Fitting a nanobody to an abasic site processing protein

A protein surface that mixes oily and charged groups makes competing demands on a binder. Aromatic rings and aliphatic side chains need close cover, while any polar group buried beside them needs a partner to replace the water it loses. That was the problem at this site on an abasic site processing protein from Spirochaetota, where phenylalanine, tryptophan, leucine and methionine lay among asparagines, glutamates and lysines.

The target sequence was: MCFSMTLTNFIDYAEKHYNQINLISEALLKPHYYINAFTNPLHPVVIRQENEEILTLLQWGLIPAWTPNKTKAEELKLMTLNARAETLLEKPSFKESFKKRRCLIPADGFFEWREYNGKKYPYYITLKSKRTFSFAGIWDLWTDPETGEEIKTFSLITTEANKIMEQIHNTKKRMPVILNCENEKEWMLLGNKELLRPYDENDMTAYTISKDITKKGIDLDSPEIIRQFDYEELPEFNP

The starting nanobody was: QVQLQESGGGLVQAGGSLRLSCAASGNISSDYISGWYRQAPGKEREFVAAIGFIGFTRYADSVKGRFTISRDNAKNTVYLQMNSLKPEDTAVYYCASDDFDYWGQGTQVTVSS

Folding the sequences together gives this model.
């Protein structure tokens, strides 16, 4: 499952999609080399409200609007980091958001781990044809019944791995849903489930990075996180 | 198919310590989220602690500073070290693994005053 990504050039994404959108904060202008879903971070997300597409901050970890209290919200938001495309209409947490509240999640890369001889090897994955892209997502608005605070949250949609990603994420063979530019509008407006398919592996680039990403005290805001690091023991992928 | 088995529960005096273990049968990868949840009689199940991909940890506010989650990948085991236990920690403790696809049967923890 995809739990980590990068957004190192938010302005590139914003200029392609939303020339008229005010940037939410200057903190989003700096590069982010490791965005960890496990921390439930705020992230810029494109949503549709009142017939407009807007770029705004949402928290990663979907809290359904029907969630009765904060205790249940805290339980759910670690379970809703990803939403499997195959079961969106079956899951109570995702069903209404899939029907009514779809979103685009800006990124320029993501991480996945390959198992080989009992060891884990981190890969950084990007697209060949473009710097920045959108993951397909769903979102919801939860109002805390005690405080009245409104929290907008999202889940990232996953699908079966394509030919290259099944060799990288070889333990579960999953990948995030990446949308082509022409598919972004159709996803947002119509929610066509046929768009939730594996991205073209021929437009994907992947390379290994240092295992130091797992060390305590490492600077996760450093461009060194995504620097290529080769491992001689790793076999090449099968065609 | 993964099966999870909790152990290490029991009766302990307030202020005491326990270490819970969650052993997995089958092949669980360290690249998945594992965690502990608890349910007291008459209450909803609640989050206690989780350990994520690459070792990041999360704790419920009620246990921060007292409980520590850890994972031993070689043994396919997740641990919960519980210190400074309070009567309010009395519950059945459940482990979950593999991004919450699998859940254990639970182990009783009882903290007497």
């Amino acid at each position: 499952m995809c739990f980590s990504m990068t957004l190192t050039n938010f302005i590139d994404y914003a200029e392609k999609h939303y020339n008229q959108i005010n940037l939410i904060s200057e903190a989003l202008l700096k590069p982010h080399y490791y965005i960890n879903a496990f921390t439930n971070p705020l992230h810029p997300v494109v949503i549709r409200q009142e017939n407009e597409e807007i770029l705004t901050l949402l928290q990663w970890g979907l809290i359904p609007a029907w969630t009765p209290n904060k205790t249940k919200a805290e339980e759910l938001k670690l379970m809703t980091l990803n939403a499997r495309a195959e079961t969106l209409l079956e899951k109570p947490s995702f069903k209404e958001s899939f029907k009514k509240r779809r979103c685009l999640i800006p990124a320029d890369g993501f991480f996945e781990w390959r198992e080989y001889n009992g060891k884990k090897y981190p890969y950084y994955i990007t697209l060949k044809s473009k710097r920045t892209f959108s993951f397909a997502g769903i979102w919801d608005l939860w109002t805390d019944p005690e405080t009245g605070e409104e929290i907008k949250t999202f889940s990232l949609i996953t699908t079966e791995a394509n030919k290259i990603m099944e060799q990288i994420h070889n333990t579960k063979k999953r990948m995030p849903v990446i949308l082509n530019c022409e598919n972004e509008k159709e996803w947002m407006l119509l929610g066509n489930k046929e768009l939730l398919r594996p991205y073209d592996e021929n437009d994907m680039t992947a390379y290994t990075i240092s295992k130091d990403i797992t060390k305590k005290g490492i600077d996760l805001d450093s461009p060194e996180i995504i620097r290529q690091f080769d491992y001689e023991e790793l076999p090449e992928f099968n065609p | 198919q993964v099966q999870l088995q909790e152990s290490g529960g029991g009766l302990v005096q307030a202020g005491g310590s326990l270490r819970l273990s969650c052993a997995a049968s089958g092949n669980i990868s360290s690249d998945y989220i594992s965690g502990w949840y608890r349910q007291a009689p008459g209450k909803e199940r609640e989050f206690v602690a989780a350990i994520g991909f690459i070792g990041f940890t999360r704790y419920a506010d009620s246990v921060k500073g007292r409980f520590t989650i850890s994972r031993d990948n070689a043994k396919n085991t997740v641990y919960l070290q519980m210190n400074s236990l309070k009567p309010e920690d009395t519950a059945v403790y459940y482990c979950a693994s593999d991004d919450f696809d699998y859940w254990g049967q639970g182990t009783q923890v009882t903290v007497s005053s």

Residues are numbered sequentially along each chain, not by an antibody scheme. CDR1, CDR2 and CDR3 are the nanobody's variable loops, and the framework is the scaffold that carries them. A script chose the mutations, and each mutant was compared with the parent sequence, meaning the best design up to that point. Every structure, gain, loss and tie described here was a computational estimate, not a measurement.

1. Ile33Tyr put a large aromatic side chain into CDR1, where the isoleucine had rested against the target's Phe3 and Phe38. Compared with the parent sequence, the mutant was predicted to be a far poorer binder, and it was dropped. It could not be placed reliably on the target, so there were no new contacts to inspect. The tyrosine may have been too bulky for the space beside those rings.

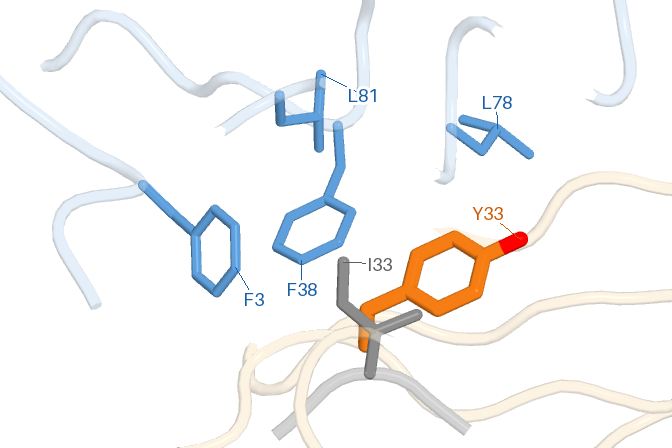
Ile33Tyr, with the old side chain in gray, the new one in orange, and the target's Phe3, Phe38, Leu78 and Leu81 in blue. These views use one predicted model apiece and draw its polar contacts as dashes; the discussion ignores those that don't recur across predictions.

2. Ala50Ile enlarged a CDR2 residue whose methyl group touched the target's Phe38. Predicted affinity went down sharply, and the alanine stayed. Again, no trustworthy model of the complex emerged. A plausible reading is that the nanobody approached the target too closely here to accommodate a larger side chain.

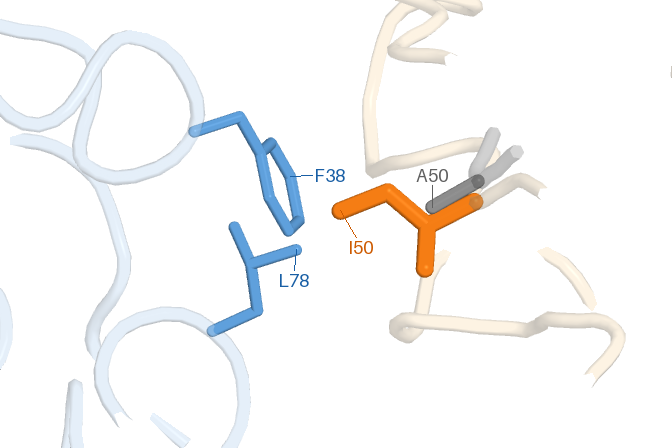
Ala50Ile beside the target's Phe38 and Leu78.

3. Phe56Leu removed a CDR2 ring that lay against the target's Asn36 and Phe38. Introducing it left the computed affinity about where it was, so the parent sequence stood. The leucine still reached Phe38 but not Asn36, which suggested that a smaller hydrophobic group could do most of the ring's work.

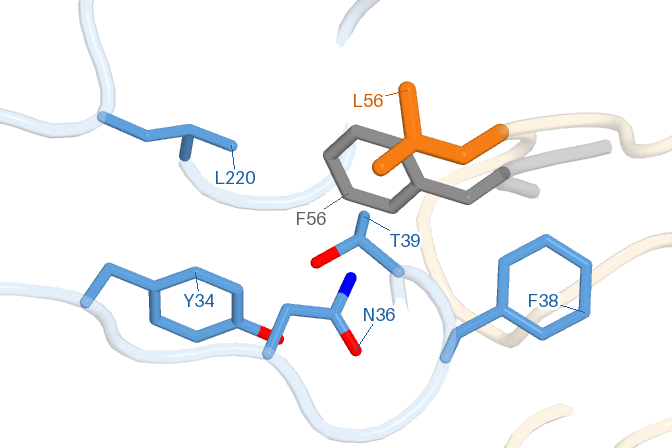
Phe56Leu near the target's Tyr34, Asn36, Phe38 and Leu220.

4. Phe53Leu made the same exchange at another CDR2 position, where the ring leaned on the target's Trp113. The prediction flagged little or no effect on affinity, and the mutation was not kept. The leucine touched the target's Phe3 instead, so one hydrophobic contact may simply have paid for another.

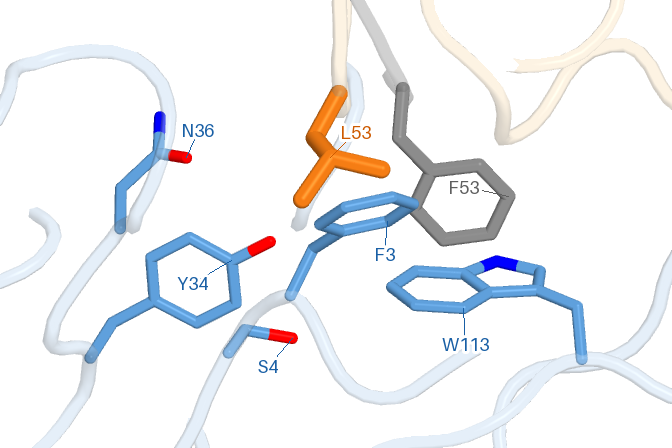
Phe53Leu with the target's Phe3, Tyr34, Asn36 and Trp113.

5. Tyr32Asn shortened a CDR1 residue that hydrogen-bonded to the target's Thr171 and lay along its Lys172. The mutant was expected to bind about as well as the parent sequence, which was retained. The asparagine found no consistent partner on the target, so the tyrosine's contacts were probably worth little in this design.

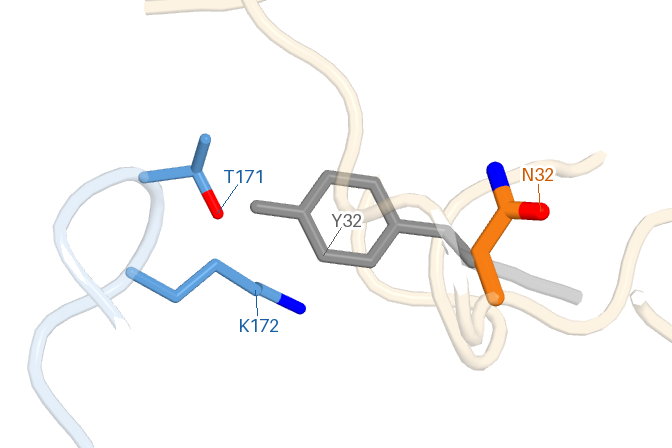
Tyr32Asn next to the target's Thr171 and Lys172.

6. Ile33Leu kept the size and oiliness of the CDR1 residue that met the target's Phe3 and Phe38, but moved its branch point. In the model this was a severe downgrade to binding, and it was discarded. No dependable bound structure was available to explain why. Since tyrosine had also fared badly, the position probably depended on isoleucine's particular shape, which branches right next to the backbone.

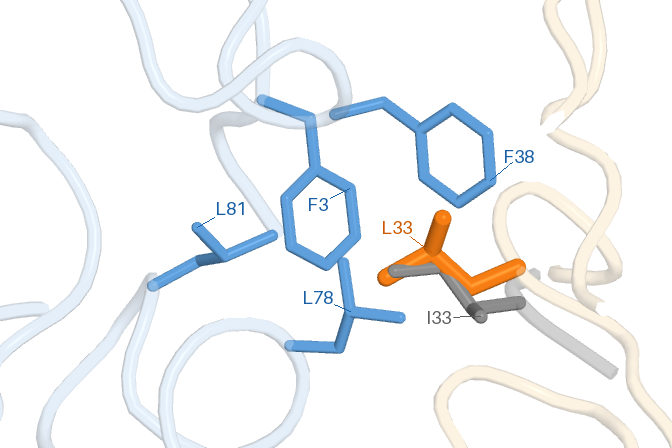
Ile33Leu among the target's Phe3, Phe38, Leu78 and Leu81.

7. Arg58Ser cut back a long, charged CDR2 side chain. The arginine had touched the target's Phe38, hydrogen-bonded to that residue's backbone and to Asn40, and formed a salt bridge with Glu74, although it also sat near the target's positive Lys77. The mutant was predicted to be a poorer binder than the parent sequence and was set aside. Serine kept only the packing against Phe38. In CDR3, the binder's Asp98 also lost its backbone hydrogen bond to the target's Lys172, and Asp101 lost its salt bridge to the same lysine. Arginine's polar network apparently outweighed any repulsion from Lys77.

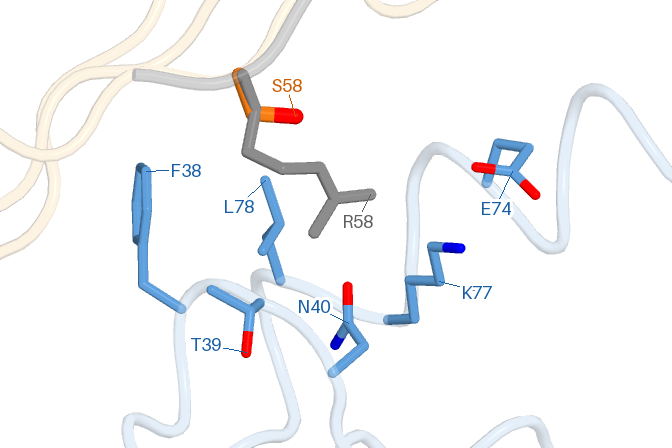
Arg58Ser with the target's Phe38, Asn40, Glu74 and Lys77.

8. Asp31Leu removed a negative charge in CDR1 that sat close to another, the target's Glu112. Predicted affinity held steady, and the aspartate remained. The leucine settled against the target's Trp113 and Lys120, while the binder's Asp99 picked up a contact with the target's Met1. Trading a repulsion for new packing looked favorable, so the contacts did not explain the tie.

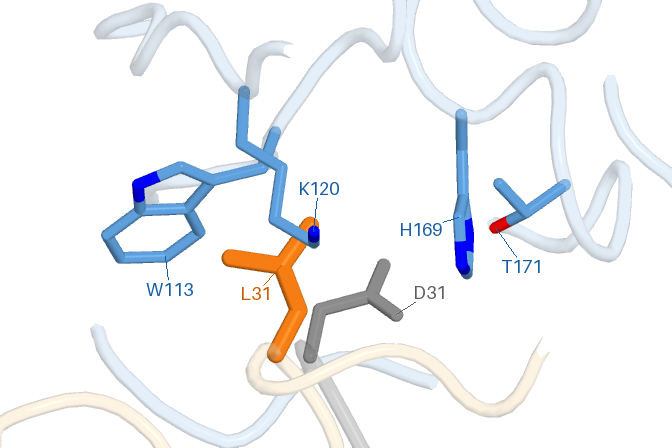
Asp31Leu near the target's Trp113, Lys120, His169 and Thr171.

9. Gly52Asp added a side chain in CDR2, where glycine had only grazed the target's Phe38. Introducing it increased the predicted affinity, and this mutant became the parent sequence. The aspartate pressed against Phe38 and hydrogen-bonded to the target's Asn36. Elsewhere, the binder's Asp99 gained a contact with the target's Met1, and its Asp98 lost the backbone hydrogen bond to the target's Lys172. The benefit may have come from filling a gap beside the ring with a group that suited its polar surroundings.

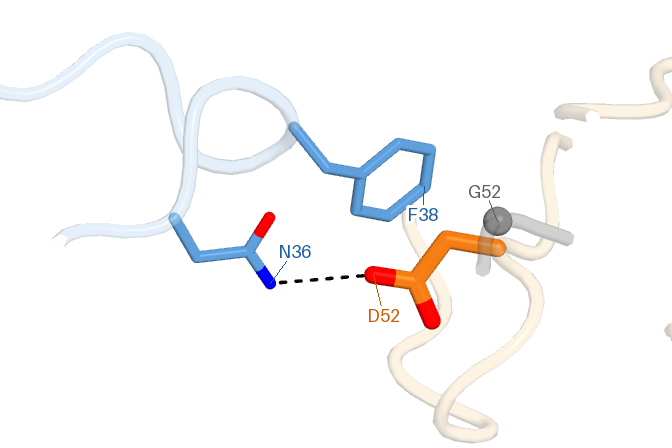
Gly52Asp beside the target's Asn36 and Phe38.

10. Asp52Glu added a methylene to the new CDR2 side chain, which had been bonded to the target's Asn36 and in contact with its Phe38. The calculation marked this as roughly neutral for affinity, so aspartate was carried forward. Glutamate kept the Phe38 contact but lost the hydrogen bond, and the binder's Tyr32 now reached the target's Phe3. Occupying the space may have mattered more than the bond itself, unless the new tyrosine contact made up the difference.

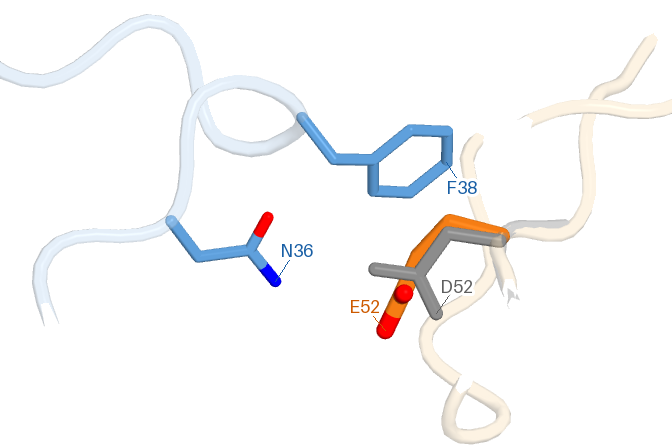
Asp52Glu with the target's Asn36 and Phe38.

11. Phe100Trp enlarged the CDR3 ring that covered the target's Leu78 and Met79. The target was predicted to be bound about as well as before, and the parent sequence did not change. Of that pair, the tryptophan touched only Met79, and the framework's Trp103 lost its own contact with that methionine. The bigger ring seemed to redistribute the packing without improving it.

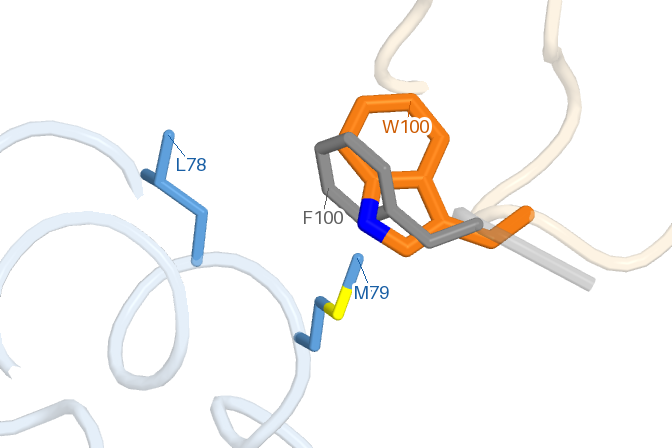
Phe100Trp alongside the target's Leu78 and Met79.

12. Phe56Leu came up again, now in the nanobody carrying Asp52, where this CDR2 ring touched the target's Asn36, Phe38 and Leu220. It was a predicted upgrade to binding, and the mutant became the parent sequence. Leucine kept only the Phe38 contact, and the framework's Tyr37 parted from the target's Met79. CDR1, however, engaged further: the backbone of Ser30 hydrogen-bonded to the target's Lys120, Asp31 formed a salt bridge with the target's Lys172, and Tyr32 met the target's Phe3. The same mutation had been neutral with glycine at position 52, so its value appeared to depend on that neighbor. Perhaps, with aspartate beside Asn36, a smaller residue at position 56 let the loops settle more comfortably.

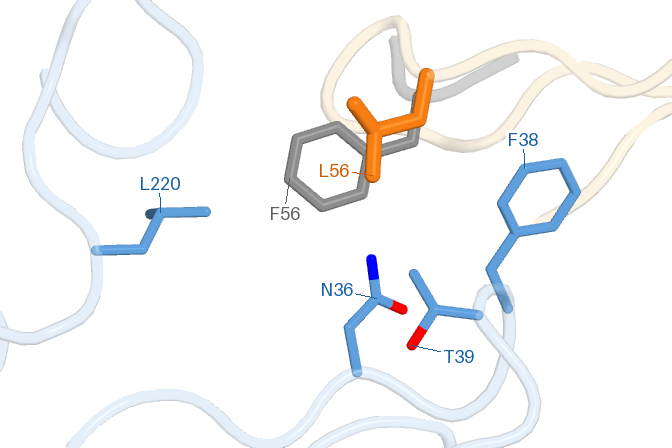
Phe56Leu with the target's Asn36, Phe38, Thr39 and Leu220.

13. Phe53Trp widened the CDR2 ring, which in this parent sequence contacted the target's Trp113, Lys120 and Thr214. The result was predicted to be a poorer binder and was rejected. Tryptophan held on to Trp113 and Lys120 but lost Thr214. The newly gained CDR1 contacts disappeared, and the binder's Asp31 was back near the target's Glu112. The framework did recover contacts, Tyr37 with the target's Met79 and Arg45 with its Glu75. The extra bulk may have tilted the nanobody toward its framework at CDR1's expense.

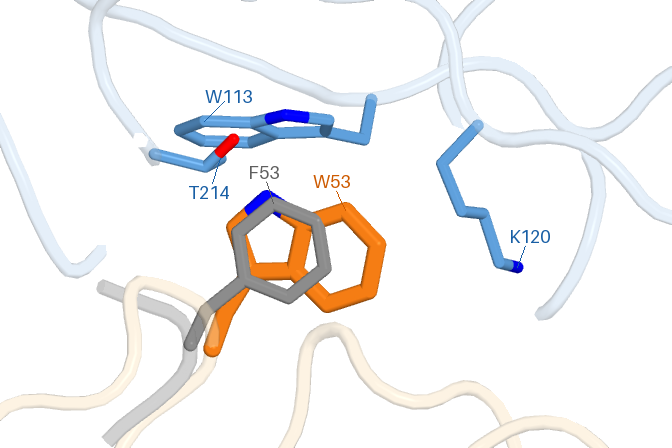
Phe53Trp near the target's Trp113, Lys120 and Thr214.

14. Asp98Glu lengthened a CDR3 acid that touched the target's Phe3 and formed a salt bridge with its Lys172. Computed affinity stayed about level, and the mutation was not adopted. Glutamate kept both interactions and took over the contact with the target's Met1 from the binder's Asp99. The framework contacts of Tyr37 and Arg45 returned, while Ser30 in CDR1 lost its hydrogen bond. Either acid seemed able to pair with the lysine, and the other shifts presumably cancelled out.

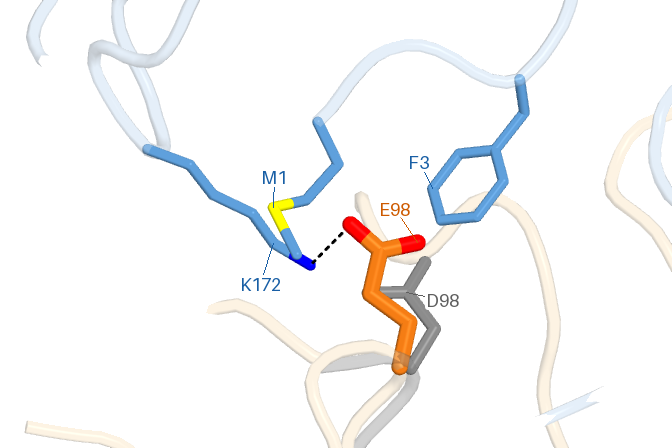
Asp98Glu beside the target's Met1, Phe3 and Lys172.

15. Ile54Gly deleted a CDR2 side chain that rested on the target's Tyr34. Introducing it left the modelled affinity essentially unchanged, and isoleucine was retained. The glycine merely brushed the target's Thr214, and the binder's Ser30 lost its backbone hydrogen bond to the target's Lys120. Neither that bond nor the isoleucine's packing appeared to be essential.

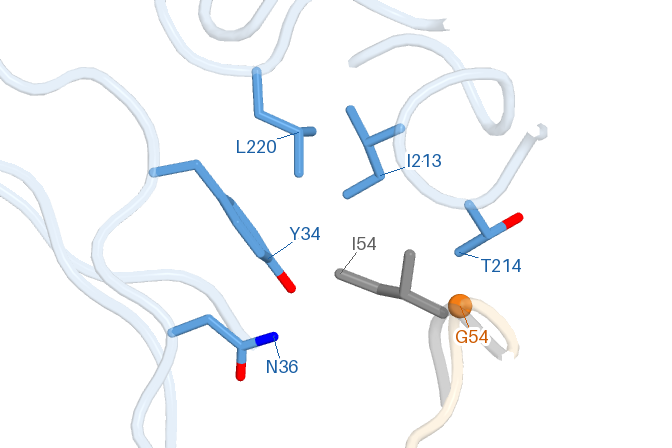
Ile54Gly with the target's Tyr34, Ile213, Thr214 and Leu220.

16. Ala50Met placed a long, flexible side chain in CDR2, where alanine's methyl met the target's Phe38. The prediction flagged a large loss of affinity, so alanine stayed. Methionine touched both Phe38 and the target's Leu78, but CDR1 rearranged. It lost the Ser30 hydrogen bond, the Asp31 salt bridge and Tyr32's contact with the target's Phe3. Instead, Asp31 lay against the target's Lys120, and Tyr32 returned to the target's Thr171 and Lys172. Taken with the isoleucine result, this suggested that a large residue here acted as a wedge, disturbing the wider fit even when it added local contact.

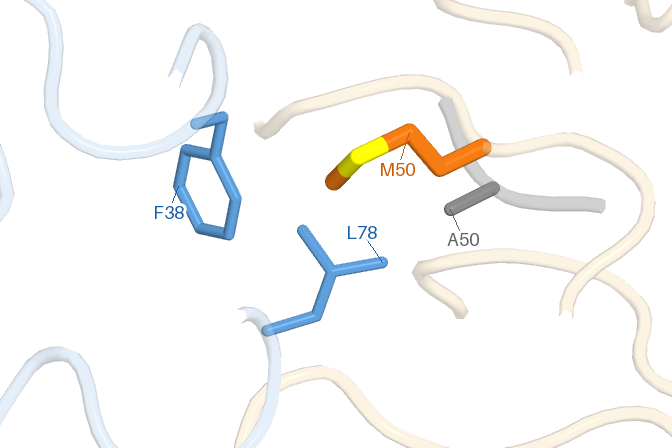
Ala50Met next to the target's Phe38 and Leu78.

17. Phe53Tyr added a hydroxyl to the CDR2 ring lying against the target's Trp113, Lys120 and Thr214. The mutant was expected to bind less well than the parent sequence, and it was not kept. Tyrosine stayed on Trp113 but left the other two, touching the target's Phe3 and hydrogen-bonding to its backbone. The framework's Tyr37 and Arg45 regained their contacts, and the binder's Asp98 packed against the target's Lys172. Meanwhile CDR1 lost the Ser30 hydrogen bond, the Asp31 salt bridge and a hydrogen bond from Tyr32 to the target's Tyr34. As with tryptophan, accommodating something larger than phenylalanine seemed to cost more in CDR1 than it earned elsewhere.

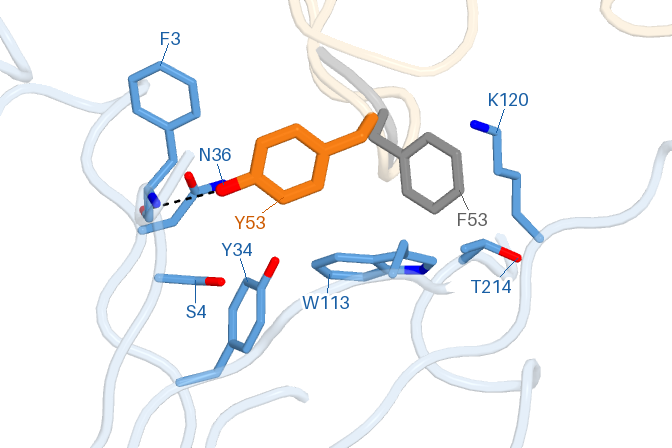
Phe53Tyr among the target's Phe3, Tyr34, Trp113, Lys120 and Thr214.

The best design overall was mutant 12, which carried Gly52Asp and Phe56Leu. It was predicted to bind far better than the starting nanobody, and its interface was modelled with confidence.

Its sequence was: QVQLQESGGGLVQAGGSLRLSCAASGNISSDYISGWYRQAPGKEREFVAAIDFIGLTRYADSVKGRFTISRDNAKNTVYLQMNSLKPEDTAVYYCASDDFDYWGQGTQVTVSS

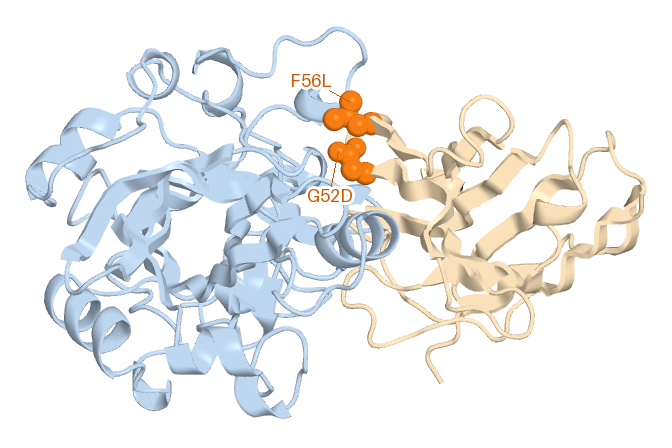
The whole final complex, with the target in pale blue, the nanobody in pale orange, and the side chains changed by Gly52Asp and Phe56Leu as orange spheres.

The predictions favored a binder that fitted closely around the target's Phe38, using nanobody positions 33, 50, 52, 56 and 58. Position 33 called for isoleucine, with even leucine a poor substitute, and position 50 called for the small alanine. Position 52 did better with an acidic side chain than with glycine, and once aspartate was there, leucine was preferred to phenylalanine at 56. At 58, the long reach of arginine to the target's Asn40 and Glu74 appeared worth keeping.

Around that core, the favored design set the binder's Phe53 against the target's Trp113, offered acids at 31 and 98 to the target's Lys172, and covered the target's Leu78 and Met79 with an aromatic ring at 100. Binder positions 31, 32, 54, 98 and 100 each tolerated the one substitution tried, and 53 tolerated leucine, at least in the parent sequences where they were tested. The changes to avoid, by these predictions, were reshaping position 33, adding bulk at 50, going larger than phenylalanine at 53, and trading the arginine at 58 for a short side chain.